The target is a PepSY domain-containing protein from Microbacteriaceae, and the binder is a minibinder of 89 residues built from helices with a short leading loop. Every structure and every effect on binding described here was computed by a prediction model; none was measured in a laboratory.

Target sequence: MTPREAVATAQESHPGDLQSLELTTTRSGVVYRVELATAENEADVVVDATDGVLLDSRIERSDSFDPADPAISLSDVIDAQDAMQSANTIIDGPVESWTLTHSDGRLVYQVDFEGKDREIDVDAFTGDVVEIDD
Starting design: GKYPIMSPATVEKLLEMLKDPEKRNRVVSYVGYNARYLEEKGDEEERENFSRGLKRLLKETELREELIERIREYAEKYGLDFLLKIIEN

Predicted starting complex, target first:
Amino acid sequence: MTPREAVATAQESHPGDLQSLELTTTRSGVVYRVELATAENEADVVVDATDGVLLDSRIERSDSFDPADPAISLSDVIDAQDAMQSANTIIDGPVESWTLTHSDGRLVYQVDFEGKDREIDVDAFTGDVVEIDD
Amino acid sequence: GKYPIMSPATVEKLLEMLKDPEKRNRVVSYVGYNARYLEEKGDEEERENFSRGLKRLLKETELREELIERIREYAEKYGLDFLLKIIEN
Repeated sequence: MTPREAVATAQESHPGDLQSLELTTTRSGVVYRVELATAENEADVVVDATDGVLLDSRIERSDSFDPADPAISLSDVIDAQDAMQSANTIIDGPVESWTLTHSDGRLVYQVDFEGKDREIDVDAFTGDVVEIDD
Repeated sequence: GKYPIMSPATVEKLLEMLKDPEKRNRVVSYVGYNARYLEEKGDEEERENFSRGLKRLLKETELREELIERIREYAEKYGLDFLLKIIEN
């Protein structure tokens, strides 16, 4: 299942603008976690990455939500595979998860590696390595 | 551990992206998102490097006028005075 398909599936259940997208491994398999926002609410939707089944959804009212960040448009970003390849130039090994999210107003893929306590931020538009958190 | 915004290598990537109509929005978004960061948190050296890189991008692309128009729309939407000043000069 592609990132675009996962977001579409989540949006069918809970309308809202994409605020973050994560691909990660759980005990029950690989999932997408989709965060959607409206003016008043945030939705956290979990989609099975293999078959697209909606595994969980939660809606929280948030009066601290700041809509200053633009909604993420997946058509404007590099593929997650390219982001992982960029991160692999710094850390060799299998990726545990990636998260497409805003970091200080910039849009990044945050890439985490199995067995490593390190995160690589990759610019979502160019694939440049932005920051290495140790 | 930060990398430079609008490095010469990044400008080369942006120029290549502009050749593909499907990737042109990436260029506008890169410029806009980094200008938002620089408006609030960047230092003078970062702003100078960004300005130099963006001017080079605009000078070397065949799409200067289209790119300026899209960048202006973004800058006006988000109130990015720093970015507006760059494209007006």

In the starting model, the binder's leading loop ran beside the target's 128–130 stretch, where Tyr3 paired backbone to backbone with Val130. Helix 1 placed Lys13 in a salt bridge with the target's Asp128. Helix 2 supplied most of the remaining contacts: Arg26 and Ser29 near Asp76, Tyr30 and Tyr33 against Phe125, Arg36 by Asp69 and Pro70, and Lys41 paired with Asp104. From helix 4, Tyr78 reached Pro70. Much of this surface is acidic, with greasy patches between the charges.

## Trial 1: positions 3, 10 and 29

This mutant carried histidine in place of Tyr3, lysine in place of Thr10 and valine in place of Ser29. It was far less likely to bind than the starting design, by the model, which could not settle on a trustworthy pose. Before, the binder's Tyr3 and Thr10 had hydrogen-bonded to the target's Asp123 and Asp128, and Ser29 to Asp76. Valine cannot make a side-chain hydrogen bond, which may have contributed, but the three mutations cannot be separated.

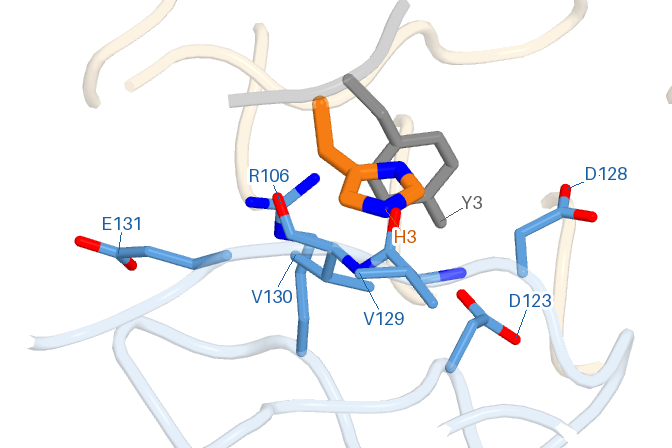
Histidine in place of Tyr3, laid onto the earlier design's pose, with the old side chain gray, the new one orange and target residues including Asp123, Asp128 and Val130 blue. In every panel, a dashed line is a polar contact in that particular model; the text counts only contacts that most of the models share.

## Trial 2: positions 3, 26 and 36

Next came phenylalanine in place of Tyr3, alanine in place of Arg26 and methionine in place of Arg36. Together they were predicted to be severely damaging, again with no reliable pose. In the working design, still the original, Arg26 lay against the target's Asp76 and Ile78, while Arg36 formed a salt bridge with Asp69. Removing two positive charges from an acidic surface is a plausible cause, though not a proven one.

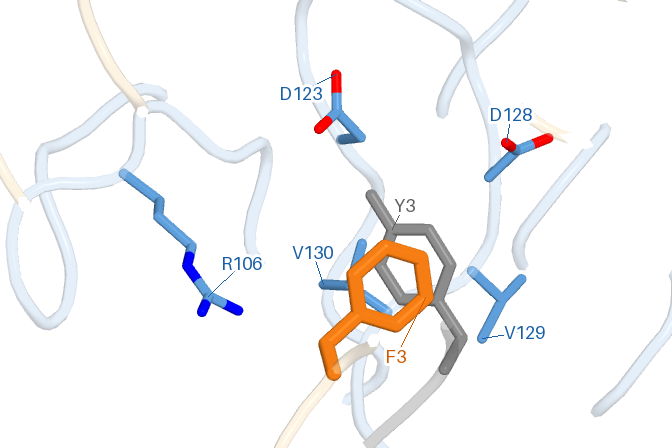
Phenylalanine in place of Tyr3, near the target's Asp123, Asp128 and Val130.

## Trial 3: position 26

Here phenylalanine in place of Arg26, in helix 2, was the only mutation. It underperformed the working design by a wide margin in silico, and the model lost confidence in the pose. Since nothing else changed, the loss belongs to this position. Arginine had packed on the target's Asp76 and Ile78; phenylalanine offers grease but no charge to suit the aspartate, a likely reason for the drop.

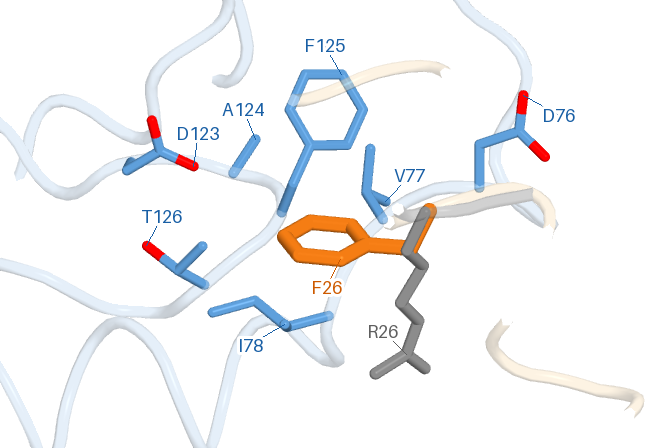
Phenylalanine in place of Arg26, laid onto the earlier design's pose, near the target's Asp76, Ile78 and Phe125.

## Trial 4: positions 1, 17 and 30

This mutant combined phenylalanine in place of Gly1, tyrosine in place of Met17 and histidine in place of Tyr30. The set was predicted to be tolerated, scoring about level with the working design, so it was not carried forward. Tyr17 hydrogen-bonded to the backbone of the target's Phe125, and His30 to Asp123, while the binder's Ser29 lost its bond to Asp76. Gains and losses may simply have offset each other.

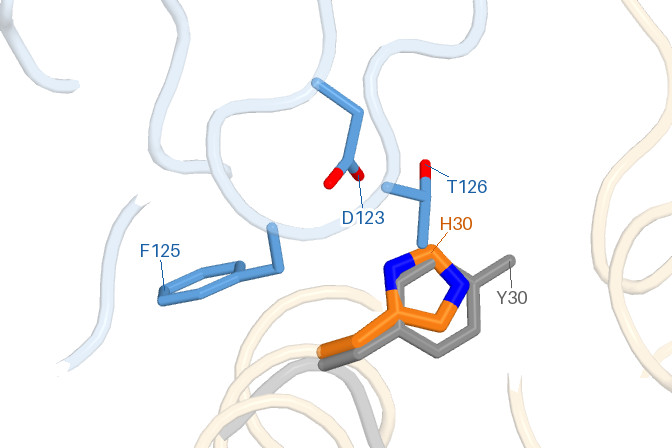
Histidine in place of Tyr30, near the target's Asp123, Phe125 and Thr126.

## Trial 5: positions 2 and 74

Arginine in place of Lys2, in the leading loop, was paired with asparagine in place of Tyr74, in helix 4. This mutant outperformed its parent in silico and became the working design. The contacts explain little: both original residues had only grazed the target, and neither replacement held a steady contact. The one listed gain was elsewhere, a hydrogen bond from the binder's Tyr33 to the target's His102.

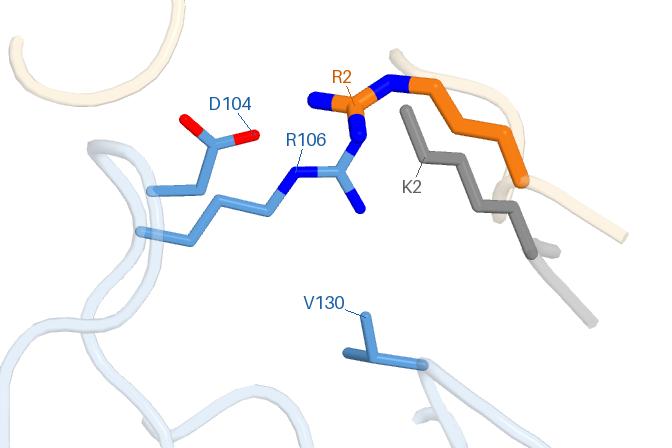
Arginine in place of Lys2, near the target's Asp104, Arg106 and Val130.

## Trial 6: positions 13 and 37

The working design then received leucine in place of Lys13 and histidine in place of Tyr37. By the model, this mutant was far less likely to bind, and its pose could not be trusted. Lys13, in helix 1, had formed a salt bridge with the target's Asp128, which leucine cannot do. Tyr37 had made only slight contact with Asp104 and Gly105, so the lost charge is the likelier culprit, but the pairing leaves doubt.

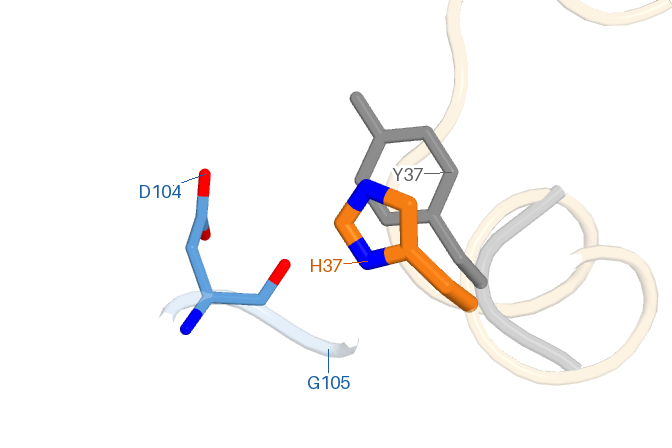
Histidine in place of Tyr37, near the target's Asp104 and Gly105.

## Trial 7: positions 30 and 41

Two helix 2 mutations followed: phenylalanine in place of Tyr30 and glutamate in place of Lys41. The pair was predicted to be strongly damaging. Phe30 kept its predecessor's packing on the target's Asp123, Phe125 and Thr126. At position 41, however, a salt bridge with Asp104 disappeared, and glutamate brought a negative charge towards a negative residue. That repulsion probably hurt, though neither mutation was tested alone.

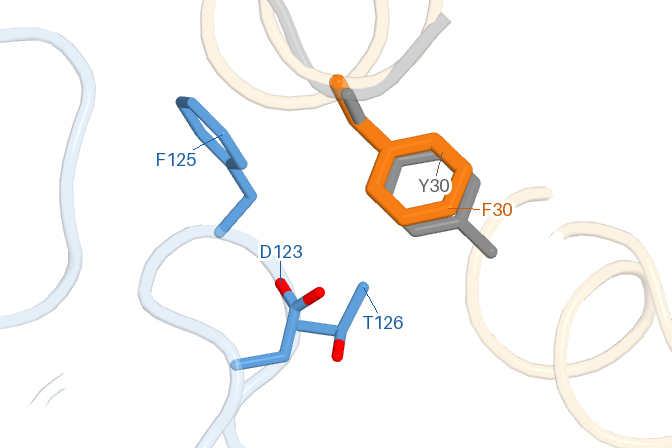
Phenylalanine in place of Tyr30, near the target's Asp123, Phe125 and Thr126.

## Trial 8: positions 1, 26 and 78

Serine in place of Gly1, methionine in place of Arg26 and histidine in place of Tyr78 were tried together. The mutant fell far behind the working design in silico, with no dependable pose. Gly1 had hardly met the target, while Tyr78 had packed on Pro70. Arg26 had again rested on Asp76 and Ile78, and the loss of its charge is a reasonable suspect, given the earlier single mutation there.

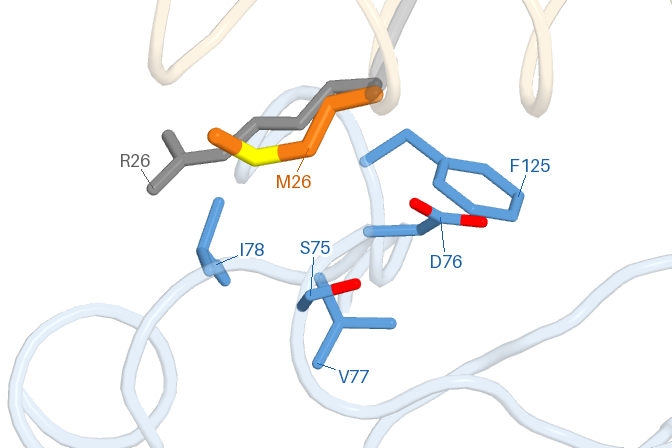
Methionine in place of Arg26, laid onto the earlier design's pose, near the target's Asp76, Ile78 and Phe125.

## Trial 9: positions 13 and 41

This time isoleucine stood in place of Lys13 and asparagine in place of Lys41. Binding was predicted to suffer greatly, and the model found no convincing pose. Both lysines had formed salt bridges with target aspartates, Lys13 with Asp128 and Lys41 with Asp104. Neither replacement carries a charge, so both pairings were out of reach, which probably explains much of the fall.

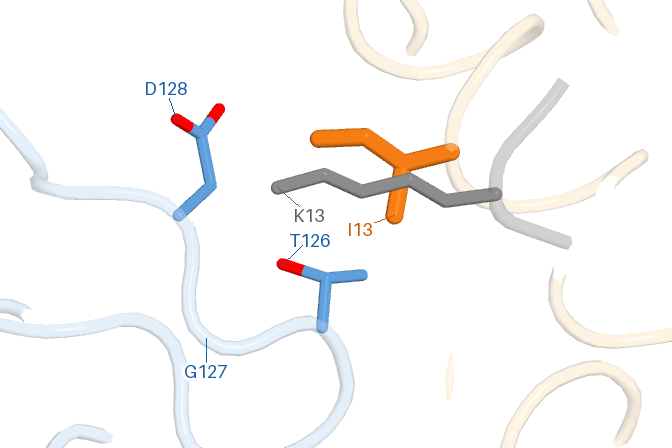
Isoleucine in place of Lys13, near the target's Thr126, Gly127 and Asp128.

## Trial 10: positions 2, 17 and 30

Serine in place of Arg2, phenylalanine in place of Met17 and isoleucine in place of Tyr30 made up the next mutant. It was less likely to bind than the working design, by the model, and it docked differently. Phe17 now packed on the target's Gln85 and Thr89, and Ile30 on Thr89, Ile90 and Val129. Losing the aromatic ring at position 30 may have loosened the original arrangement, but the shift has no single proven cause.

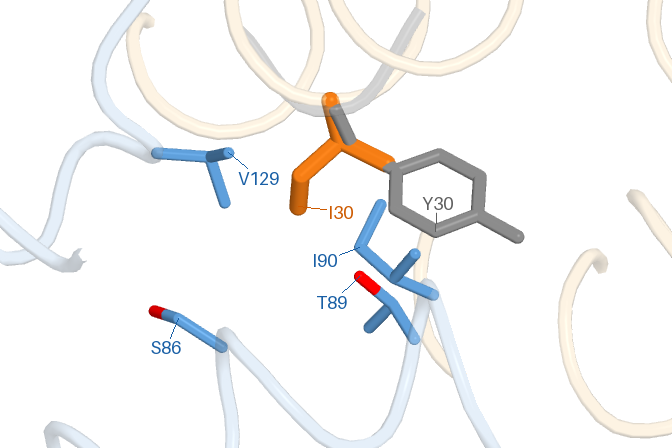
Isoleucine in place of Tyr30, with the old binder laid onto the new pose, near the target's Ser86, Thr89, Ile90 and Val129.

## Trial 11: positions 3 and 25

Phenylalanine in place of Tyr3 returned, now beside phenylalanine in place of Asn25. The mutant underperformed the working design in silico. Phe3 still packed on the target's Arg106 and Val130 but lost a backbone hydrogen bond to Arg106. Position 25 only brushed Asp76 before and after. The binder's Tyr33 also lost its bond to His102. These changes are consistent with weaker predicted binding, without showing which mutation was responsible.

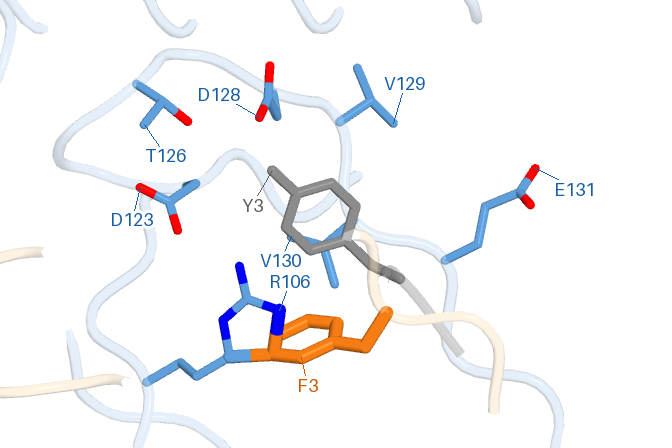
Phenylalanine in place of Tyr3, near the target's Arg106, Asp128 and Val130.

## Trial 12: position 3

Leucine in place of Tyr3 was made alone. It was predicted to be advantageous, and the mutant became the working design. Leu3 kept the backbone hydrogen bond to the target's Arg106, regained backbone pairing with Val130 and packed on Asp128. The binder's Lys13 also gained contacts with Thr126, although Tyr33 lost its bond to His102. A smaller, greasy side chain may let the loop settle better here.

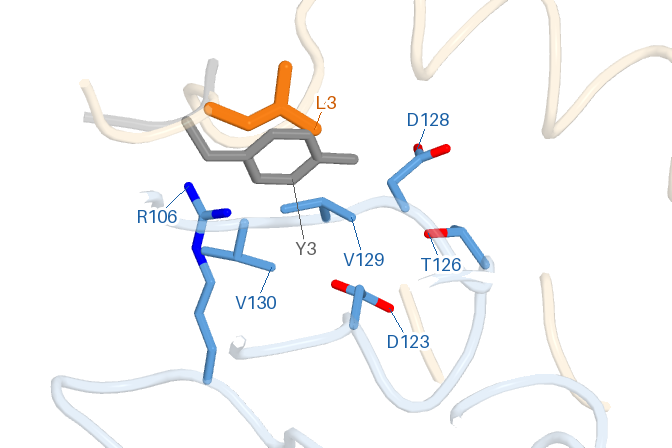
Leucine in place of Tyr3, near the target's Arg106, Asp128 and Val130.

## Trial 13: positions 5, 29 and 37

The new mutant held tryptophan in place of Ile5, histidine in place of Ser29 and glutamine in place of Tyr37. It was far less likely to bind, by the model, and no pose earned confidence. Ser29 had hydrogen-bonded to the target's Asp76 and packed on Phe125; Tyr37 had packed on Gly105; Ile5 had just skimmed Arg106. Added bulk at positions 5 and 29 might have caused crowding, but the trial cannot assign blame.

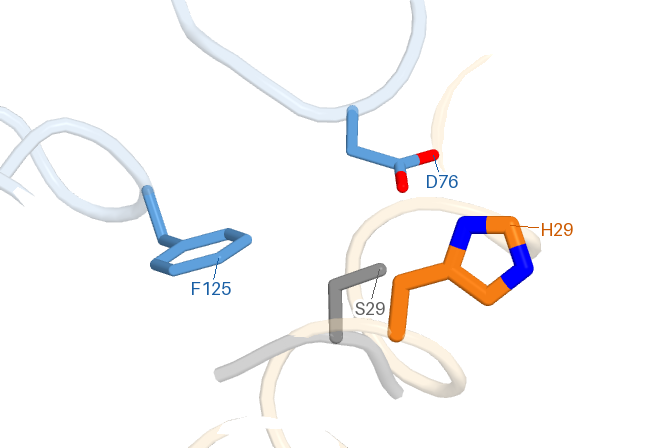
Histidine in place of Ser29, near the target's Asp76 and Phe125.

## Trial 14: positions 26, 33 and 37

Leucine in place of Arg26, isoleucine in place of Tyr33 and arginine in place of Tyr37 all fell within helix 2. As a set they were predicted to be highly damaging, leaving no credible pose. Arg26 had packed on the target's Ile78, and Tyr33 on Pro70, His102, Leu107 and Phe125. Another uncharged residue at position 26 fits the earlier losses there, though the other two mutations could also have contributed.

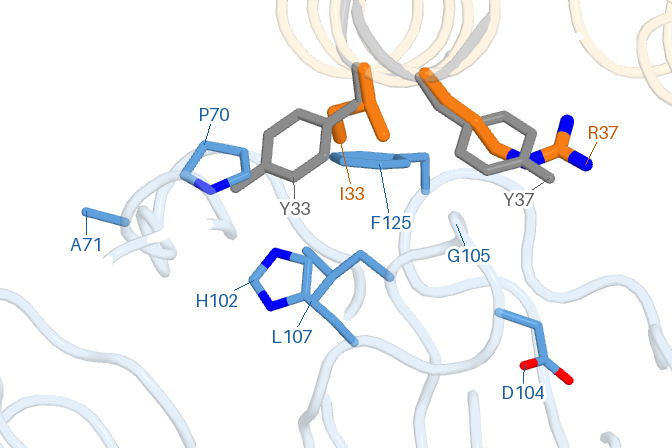
Isoleucine in place of Tyr33 and arginine in place of Tyr37, laid onto the earlier design's pose, near the target's Pro70, His102, Gly105 and Phe125.

## Trial 15: position 1

Only the first residue changed, with tyrosine in place of Gly1. The mutant was less likely to bind than the working design, by the model. The contacts do not explain why: Tyr1 gained backbone pairing with the target's Ile132, and the binder's Arg2 gained a salt bridge with Glu131. Extra listed contacts do not guarantee a better prediction.

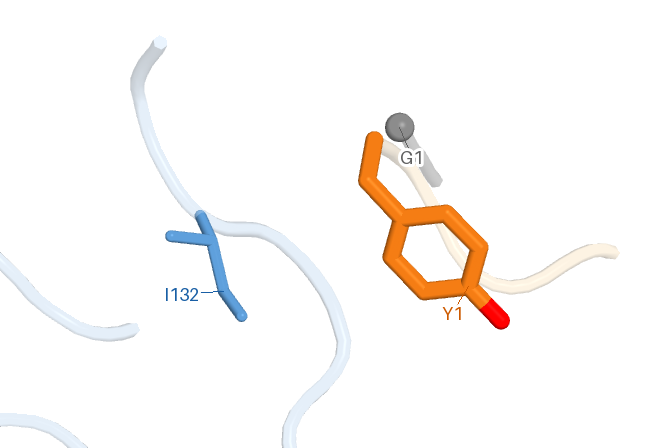
Tyrosine in place of Gly1, near the target's Ile132.

## Trial 16: positions 33, 36 and 74

Serine in place of Tyr33, tyrosine in place of Arg36 and tyrosine in place of Asn74 were combined. This mutant outperformed its parent in silico and was carried forward. Ser33 kept only packing on the target's Phe125. Tyr36, however, hydrogen-bonded to the backbone of Pro67 and packed on Ala68, Asp69 and Pro70, while Tyr74 just brushed Pro70. An aromatic ring suits a proline-containing loop, so position 36 may have offset the losses at 33, but the trial does not isolate it.

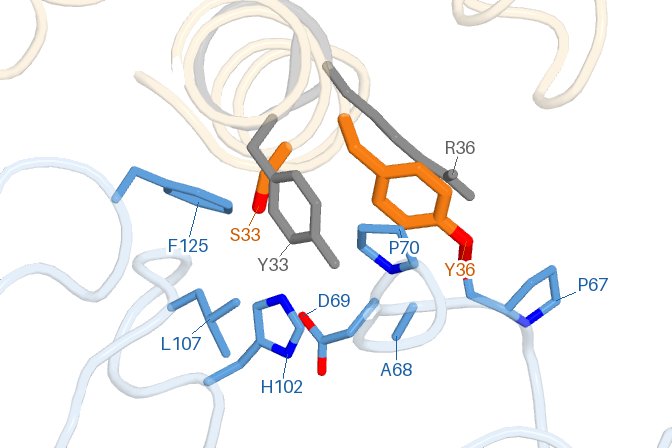
Serine in place of Tyr33 and tyrosine in place of Arg36, near the target's Pro67, Asp69, Pro70 and Phe125.

## The overall best

The mutant from Trial 16 was the best of the run, and is predicted to bind far better than the starting design. It differs from that design by arginine at position 2, leucine at 3, serine at 33 and tyrosine at 36; position 74 is tyrosine once more.

Final design: GRLPIMSPATVEKLLEMLKDPEKRNRVVSYVGSNAYYLEEKGDEEERENFSRGLKRLLKETELREELIERIREYAEKYGLDFLLKIIEN

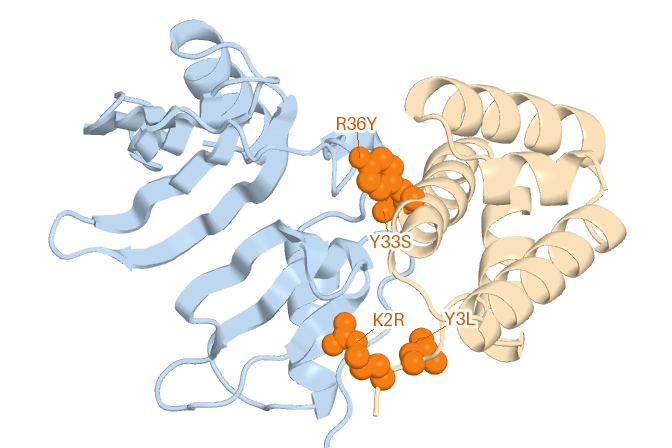
The whole final complex, with the target pale blue, the binder pale orange and the side chains that differ from the start shown as orange spheres.

## What this target wants from a binder

The predictions favor positive charge opposite the target's acids. Arginine at position 26, by Asp76 and Ile78, has the firmest support: phenylalanine alone was strongly damaging, and alanine, methionine and leucine all appeared in failed combinations. Lysine at 13, facing Asp128, and at 41, near Asp104, also look worth keeping, though their replacements were never tested alone. Acid near Asp104 is best avoided.

In the leading loop, leucine at position 3 is favored beside Val130 and Asp128, while glycine at position 1 outperformed tyrosine. Along helix 2, small, polar serine at 29 suits the space by Asp76 and Phe125, and an aromatic residue at 30 suits Phe125 and Thr126; histidine was tolerated there in company, while isoleucine came with a shifted pose. Tyrosine at 36 looks promising against the loop around Pro70, with serine at 33 acceptable alongside it. Those last two arrived together, so their separate worth remains open.